# Swapping side chains on a minibinder against an antibiotic biosynthesis monooxygenase

This site on an antibiotic biosynthesis monooxygenase from a Deltaproteobacteria bacterium sets exposed tryptophans and a methionine beside several glutamates. A binder has to cover a greasy surface while accommodating the charges around it. All structures and binding outcomes here come from a prediction model, and none is measured.

Target sequence: MANEKAVLFIGANRPIVGREAEAMALWSETGAWLESQQKAGWFARWDGFWLTPHGGDMNSAFTCYGDRAKLDEWRRTDAFEAWVFRASTCLSDLGVIPGVSYAAASETMARRASAVGANR

Starting design, an 80-residue minibinder: SEIVEEAANFLLDVAARFLKQGKEEPDEAPDPAAILKQMIEMLERSARGEGAMTPSVRRKIAEAKRFLADLEEQIRRHNQ

The two are predicted to dock like this:
Amino acid sequence: MANEKAVLFIGANRPIVGREAEAMALWSETGAWLESQQKAGWFARWDGFWLTPHGGDMNSAFTCYGDRAKLDEWRRTDAFEAWVFRASTCLSDLGVIPGVSYAAASETMARRASAVGANR
Amino acid sequence: SEIVEEAANFLLDVAARFLKQGKEEPDEAPDPAAILKQMIEMLERSARGEGAMTPSVRRKIAEAKRFLADLEEQIRRHNQ
Repeated sequence: MANEKAVLFIGANRPIVGREAEAMALWSETGAWLESQQKAGWFARWDGFWLTPHGGDMNSAFTCYGDRAKLDEWRRTDAFEAWVFRASTCLSDLGVIPGVSYAAASETMARRASAVGANR
Repeated sequence: SEIVEEAANFLLDVAARFLKQGKEEPDEAPDPAAILKQMIEMLERSARGEGAMTPSVRRKIAEAKRFLADLEEQIRRHNQ
């Protein structure tokens, strides 16, 4: 069953000065890599985006949606660790951050509100 | 270098996609234009710093700049 409630947020600040070409090459390869990881069953869906220049340092992110346990296991794979190592050589302040999707949180709150109302 | 050439190919792909996106969603076109401008500046700086501004890389950067100029002109026309 495809579970999209958990999130793994993979975000970074601007490329390390002098490593911009390597960062762009990484970006060009990451889409195919994430697609292959999704097809292997590590998560159900992913998205990626660059942030509009905003005066701050945050620049790019990828989000992977799936089951918490599977995402946690994925983080320990050789493939994931290799990608993170490569990313850390060309992207500043790389973060791999677990979270919960807005849709999952909103749905949970709606169920709880309905249950409270039913008990009254 | 091979890395700079790969980055230049990626830049062209992004530039083409962002121009198409800007035509499809004109109200939102300024954001992809700003991102594309930043990417062009990053690659140009990196290619010069590494001595990798080959004729091929130079041509690809120039083409990306033309895509950006087209996108910027489209934004101007939309706002008139």

Binder helices 1 and 2 meet a target helix (E20 to E29), strand residues including W50, and nearby loops. Each variant is built on, and compared with, the template: the best design so far.

## F10L and E50G

With F10L and E50G, the binder is less likely to bind, by the model. On helix 1, F10 lies against the target's M24, W27, S28 and W50, and the smaller leucine misses W50. Glycine removes a like charge near the target's E22 but may loosen helix 2. Either swap could be responsible.

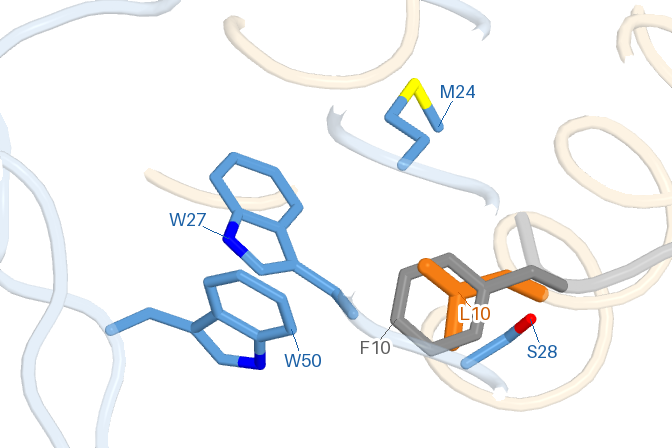
F10L beside target M24, W27, S28 and W50, with the old side chain gray, the new one orange and target residues blue. Only one of the repeated predictions is pictured each time, with dashes for its possible hydrogen bonds; the description keeps to bonds found in a majority of the models.

## M39F

M39F raises the predicted likelihood of binding. This helix 2 position touches the target's W27 and W50 both before and after, so the gain probably reflects fit: a rigid aromatic ring can suit tryptophans better than a flexible methionine. F39 joins the template.

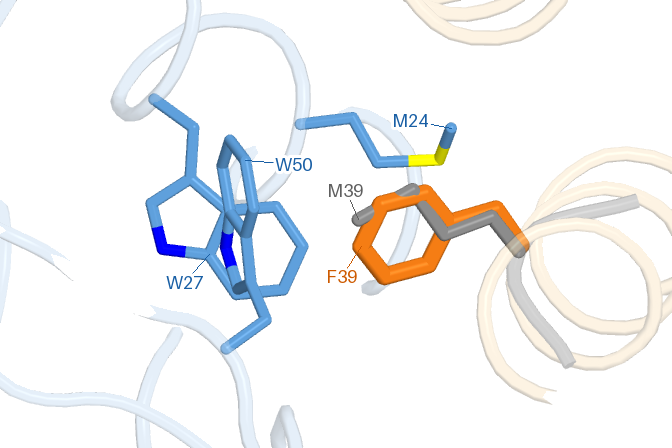
M39F with target M24, W27 and W50.

## F39L

F39L makes binding much less likely in the model. Leucine loses the target's W50 and only grazes M24 and W27. Being hydrophobic seems insufficient here, since the shorter, branched side chain lacks the reach of phenylalanine or methionine. F39 stays.

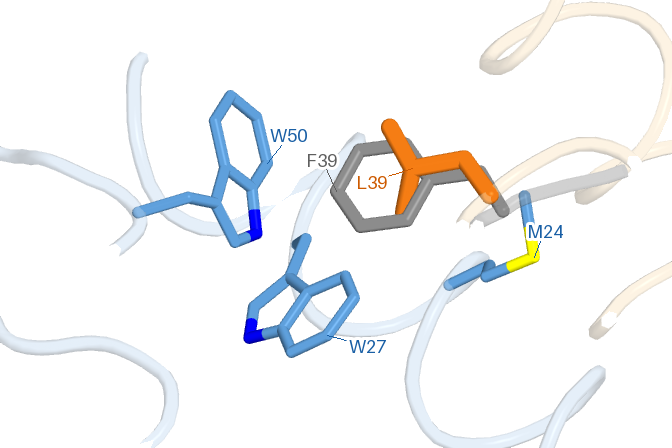
F39L with target M24, W27 and W50.

## I3E and L43H

Together, I3E and L43H sharply lower the modelled chance of binding, and no reliable pose emerges. In the template, I3 on helix 1 covers the target's A21 and E22, while L43 on helix 2 touches M24. Acid beside E22 or a polar ring against methionine could each be costly.

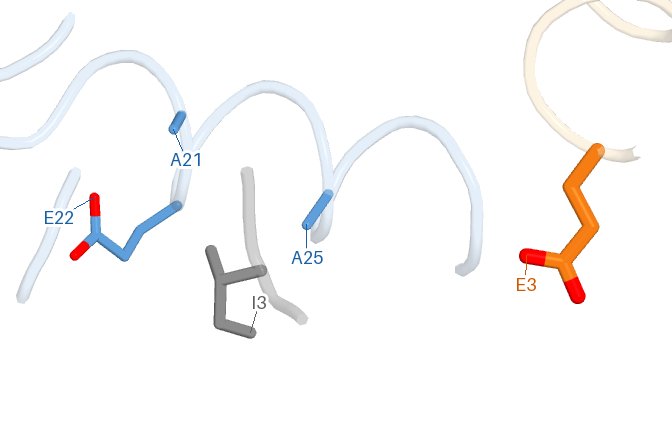
I3E, laid onto the earlier design's pose, near target A21, E22 and A25.

## D31N and F39A

The D31N and F39A variant is far less likely to bind, by the model, which cannot place it confidently. D31 on helix 2 had rested against the target's T52. Losing the ring against target W27 and W50 is the likelier cause, given F39L, though D31N is not tested alone.

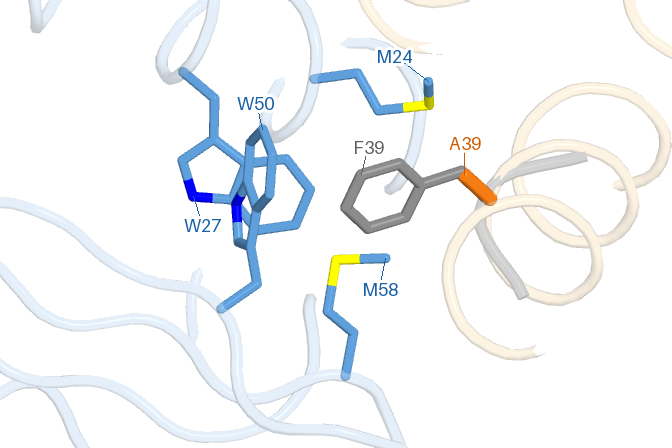
F39A with target M24, W27, W50 and M58.

## I35F

I35F leaves the binder much less likely to bind in the prediction. On helix 2, phenylalanine keeps isoleucine's contacts with target W50, L51 and T52 and adds P53. However, binder Q38 loses its hydrogen bond to target N59, and binder L11 leaves target M24. The ring may displace its neighbours.

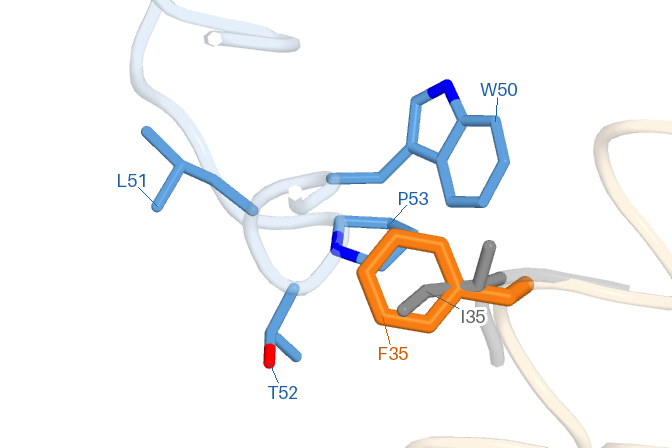
I35F with target W50, L51, T52 and P53.

## E6S and L43M

Combining E6S with L43M reduces the predicted chance of binding. E6 on helix 1 touches the target's A25 and hydrogen-bonds to S28, but sits near the like-charged E29. Serine removes that repulsion yet hardly reaches the surface, and M43 only brushes target M24. Thinner packing at either position may explain the loss.

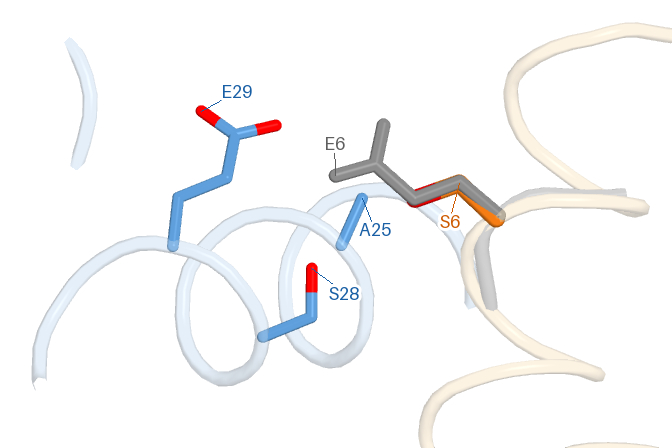
E6S with target A25, S28 and E29.

## E6K and D31H

E6K with D31H is more likely to bind, by the model. Lysine gives up the hydrogen bond to target S28, but stays against A25 and turns repulsion from E29 into a salt bridge. Histidine hydrogen-bonds to target T52, which aspartate merely touched. Both plausibly help, and both enter the template.

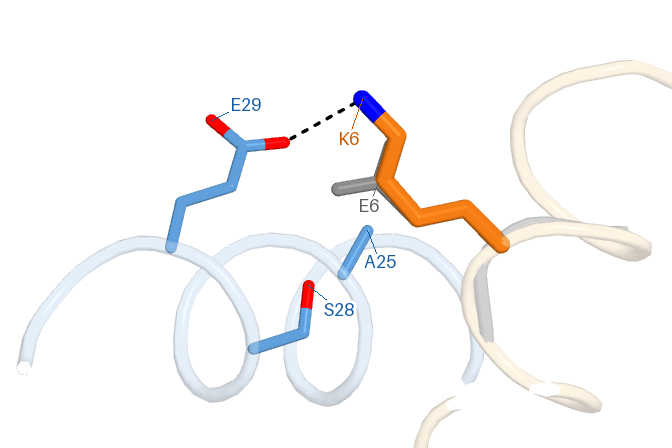
E6K with target A25, S28 and E29.

## I3M and L43K

After I3M and L43K, predicted binding is far less likely and the pose is uncertain. The template's I3 covers target A21 and E22, and its L43 meets M24. Placing lysine's charge against methionine is a plausible cause, but losing isoleucine's compact shape could matter too.

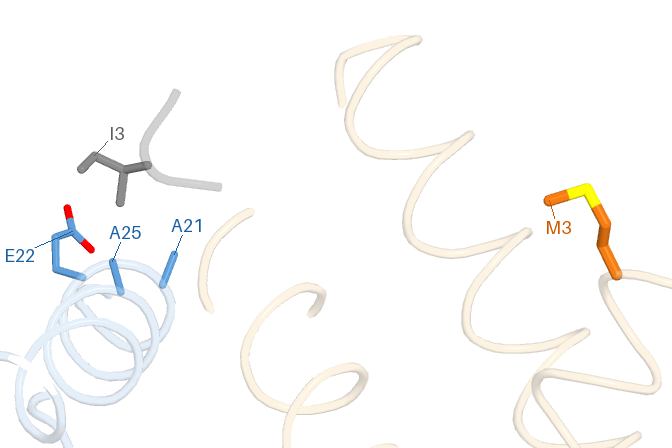
I3M, laid onto the earlier design's pose, near target A21, E22 and A25.

## H31D and M42E

The model rates H31D plus M42E as less likely to bind. Aspartate gives up the hydrogen bond to target T52. On helix 2, M42 spans target P15, E20, M24 and W27, whereas glutamate retains only E20 and forms a salt bridge with R14. That bridge apparently cannot offset the combined losses.

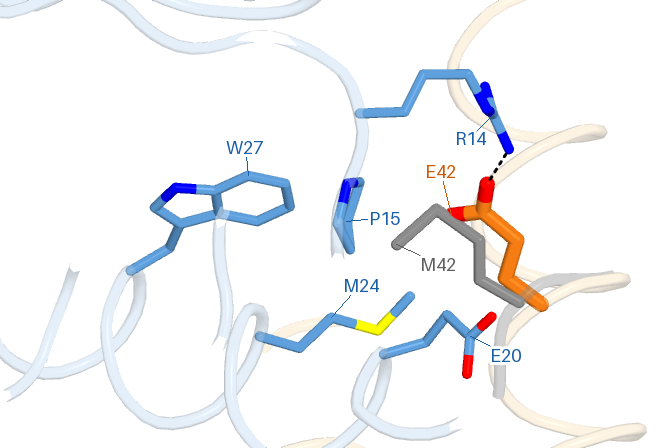
M42E with target R14, P15, E20, M24 and W27.

## Q38N and S46T

Q38N and S46T bring a large drop in the modelled likelihood of binding. The shorter asparagine still touches target P53 but loses the hydrogen bond to N59. S46, on helix 2, hydrogen-bonds to the backbone of target A21, while branched threonine scarcely touches E20 and A21. Either lost bond could matter.

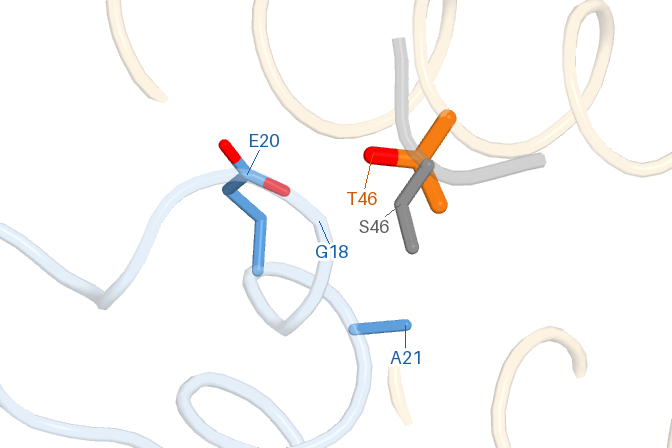
S46T with target G18, E20 and A21.

## S46D

With S46D, the binder is about as likely to bind as before, by the model. Aspartate hydrogen-bonds to the backbone of target E20 as well as A21, and touches G18, at the start of the target helix. It also brings negative charge close to target E20 and E22, which may cancel the benefit. The template keeps S46.

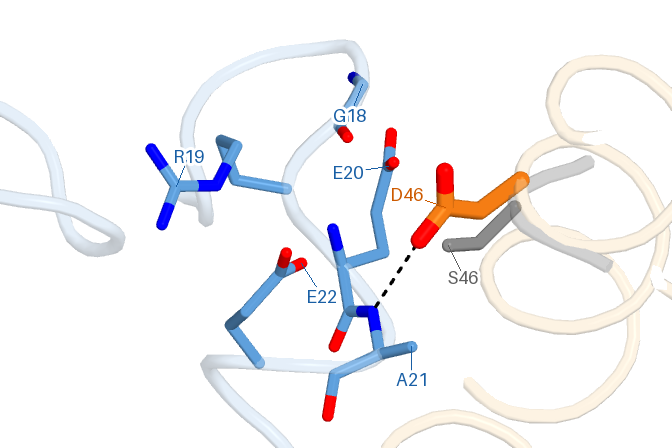
S46D with target G18, R19, E20, A21 and E22.

## I35W

I35W makes the binder less likely to bind in the model. Tryptophan keeps target W50 and L51, trades T52 for P53 and N59, and hydrogen-bonds to the L51 backbone. As with I35F, binder Q38 loses target N59 and binder L11 loses target M24, again suggesting crowding.

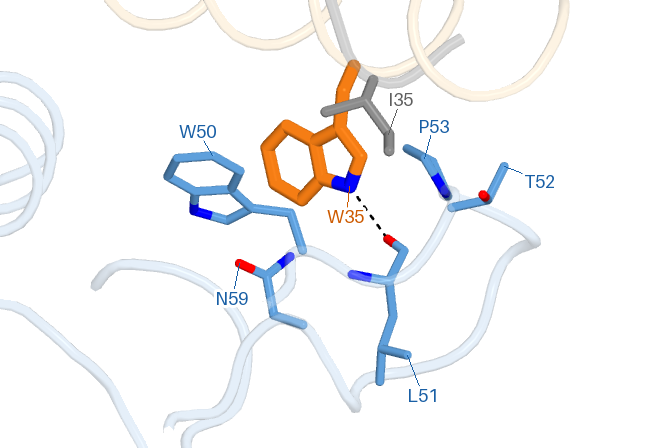
I35W with target W50, L51, T52, P53 and N59.

## R45H

R45H leaves the predicted chance of binding essentially unchanged. On helix 2, arginine's salt bridge with target E20 gives way to a hydrogen bond and packing from histidine, and binder S46 also bonds to E20. These contacts seem to compensate. R45 remains in the template.

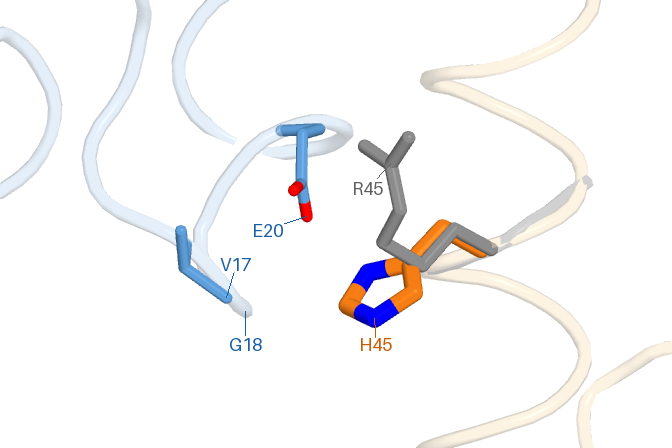
R45H with target V17, G18 and E20.

## F10M and S46Y

For F10M with S46Y, the model finds binding less likely. Methionine touches the same target residues as F10, so contacts alone reveal no cost there. Tyrosine lies on target G18, E20 and A21 without serine's backbone hydrogen bond, and binder R45 loses its salt bridge to E20. Bulk at 46 may be disruptive, though neither swap is isolated.

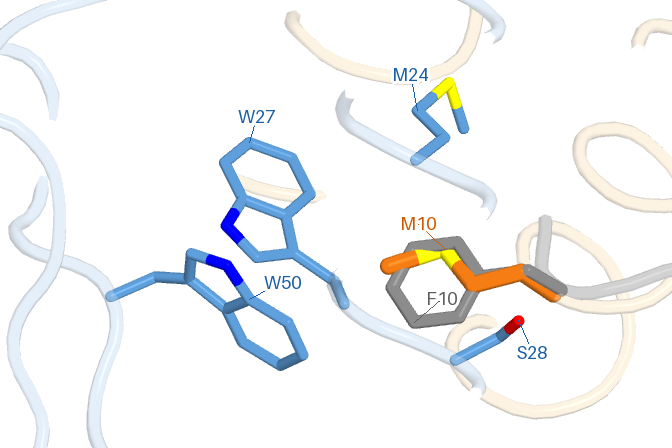
F10M with target M24, W27, S28 and W50.

## S46D and E50K

Pairing S46D with E50K makes the binder more likely to bind, by the model. D46 again bonds to the backbone of target E20 and A21. On helix 2, K50 replaces repulsion from target E22 with a salt bridge and hydrogen-bonds to the G18 backbone. Since S46D alone made little difference, E50K appears to supply the gain, perhaps partly by balancing D46's charge. The template takes both.

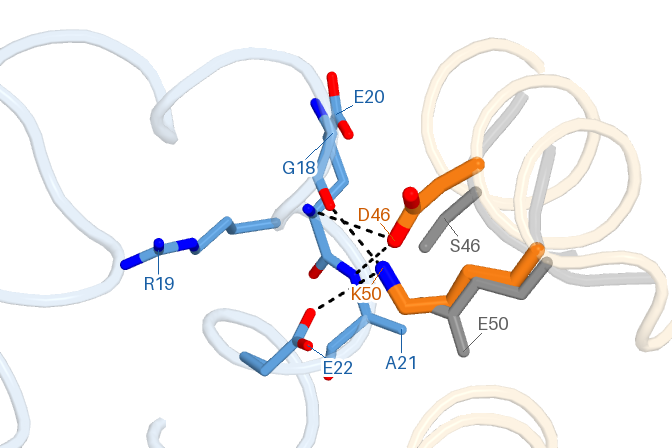
S46D and E50K with target G18, R19, E20, A21 and E22.

## M42E and D46S

M42E with D46S lowers the likelihood of binding in the prediction. Glutamate loses methionine's contacts with target R14, P15 and M24, leaving only the acidic E20. Serine keeps the backbone bond to target A21 but not E20, and binder K50 loses its bond to target G18. Both swaps may contribute, and neither is kept.

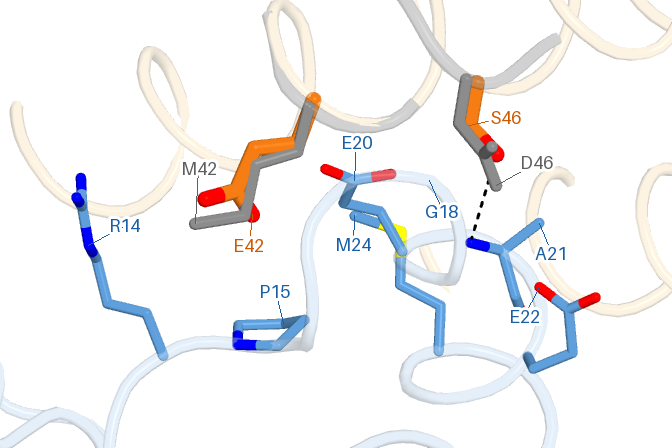
M42E and D46S with target R14, P15, G18, E20, A21, E22 and M24.

## What this target wants from a binder

The best design carries E6K, D31H, M39F, S46D and E50K. By the model, it is far more likely to bind than the starting design, and its interface is confidently placed.

Final design: SEIVEKAANFLLDVAARFLKQGKEEPDEAPHPAAILKQFIEMLERDARGKGAMTPSVRRKIAEAKRFLADLEEQIRRHNQ

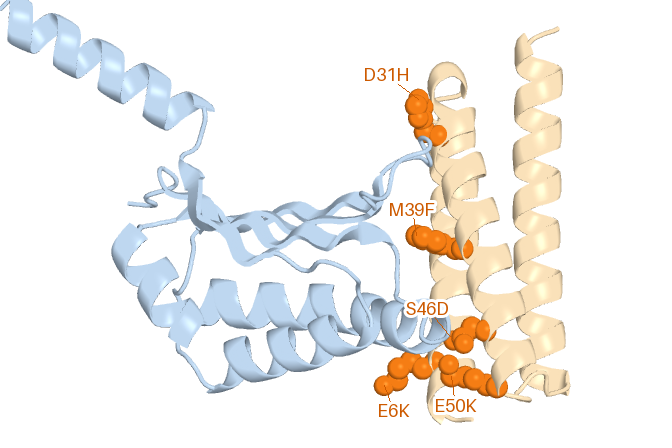
The final complex, with the target pale blue, the binder pale orange and side chains that differ from the start as orange spheres.

The predictions favor a well-fitted hydrophobic core over the target's M24, W27 and W50. Phenylalanine suits binder position 39, and isoleucine suits 35. Binder I3, F10, M42 and L43 also look worth keeping, although each was only changed alongside another swap.

Around that core, the model favors lysines at binder positions 6 and 50, facing target E29 and E22. It also favors keeping hydrogen bonds from binder H31 to target T52, from Q38 to target N59, and from a small residue at 46 (aspartate, alongside K50) to the target backbone. Binder position 45 accepts arginine or histidine opposite target E20.

The predictions argue against shrinking binder position 39 or putting aromatic rings at 35. More tentatively, they disfavor charged or polar side chains at 3, 42 and 43, and branching or bulk at 46.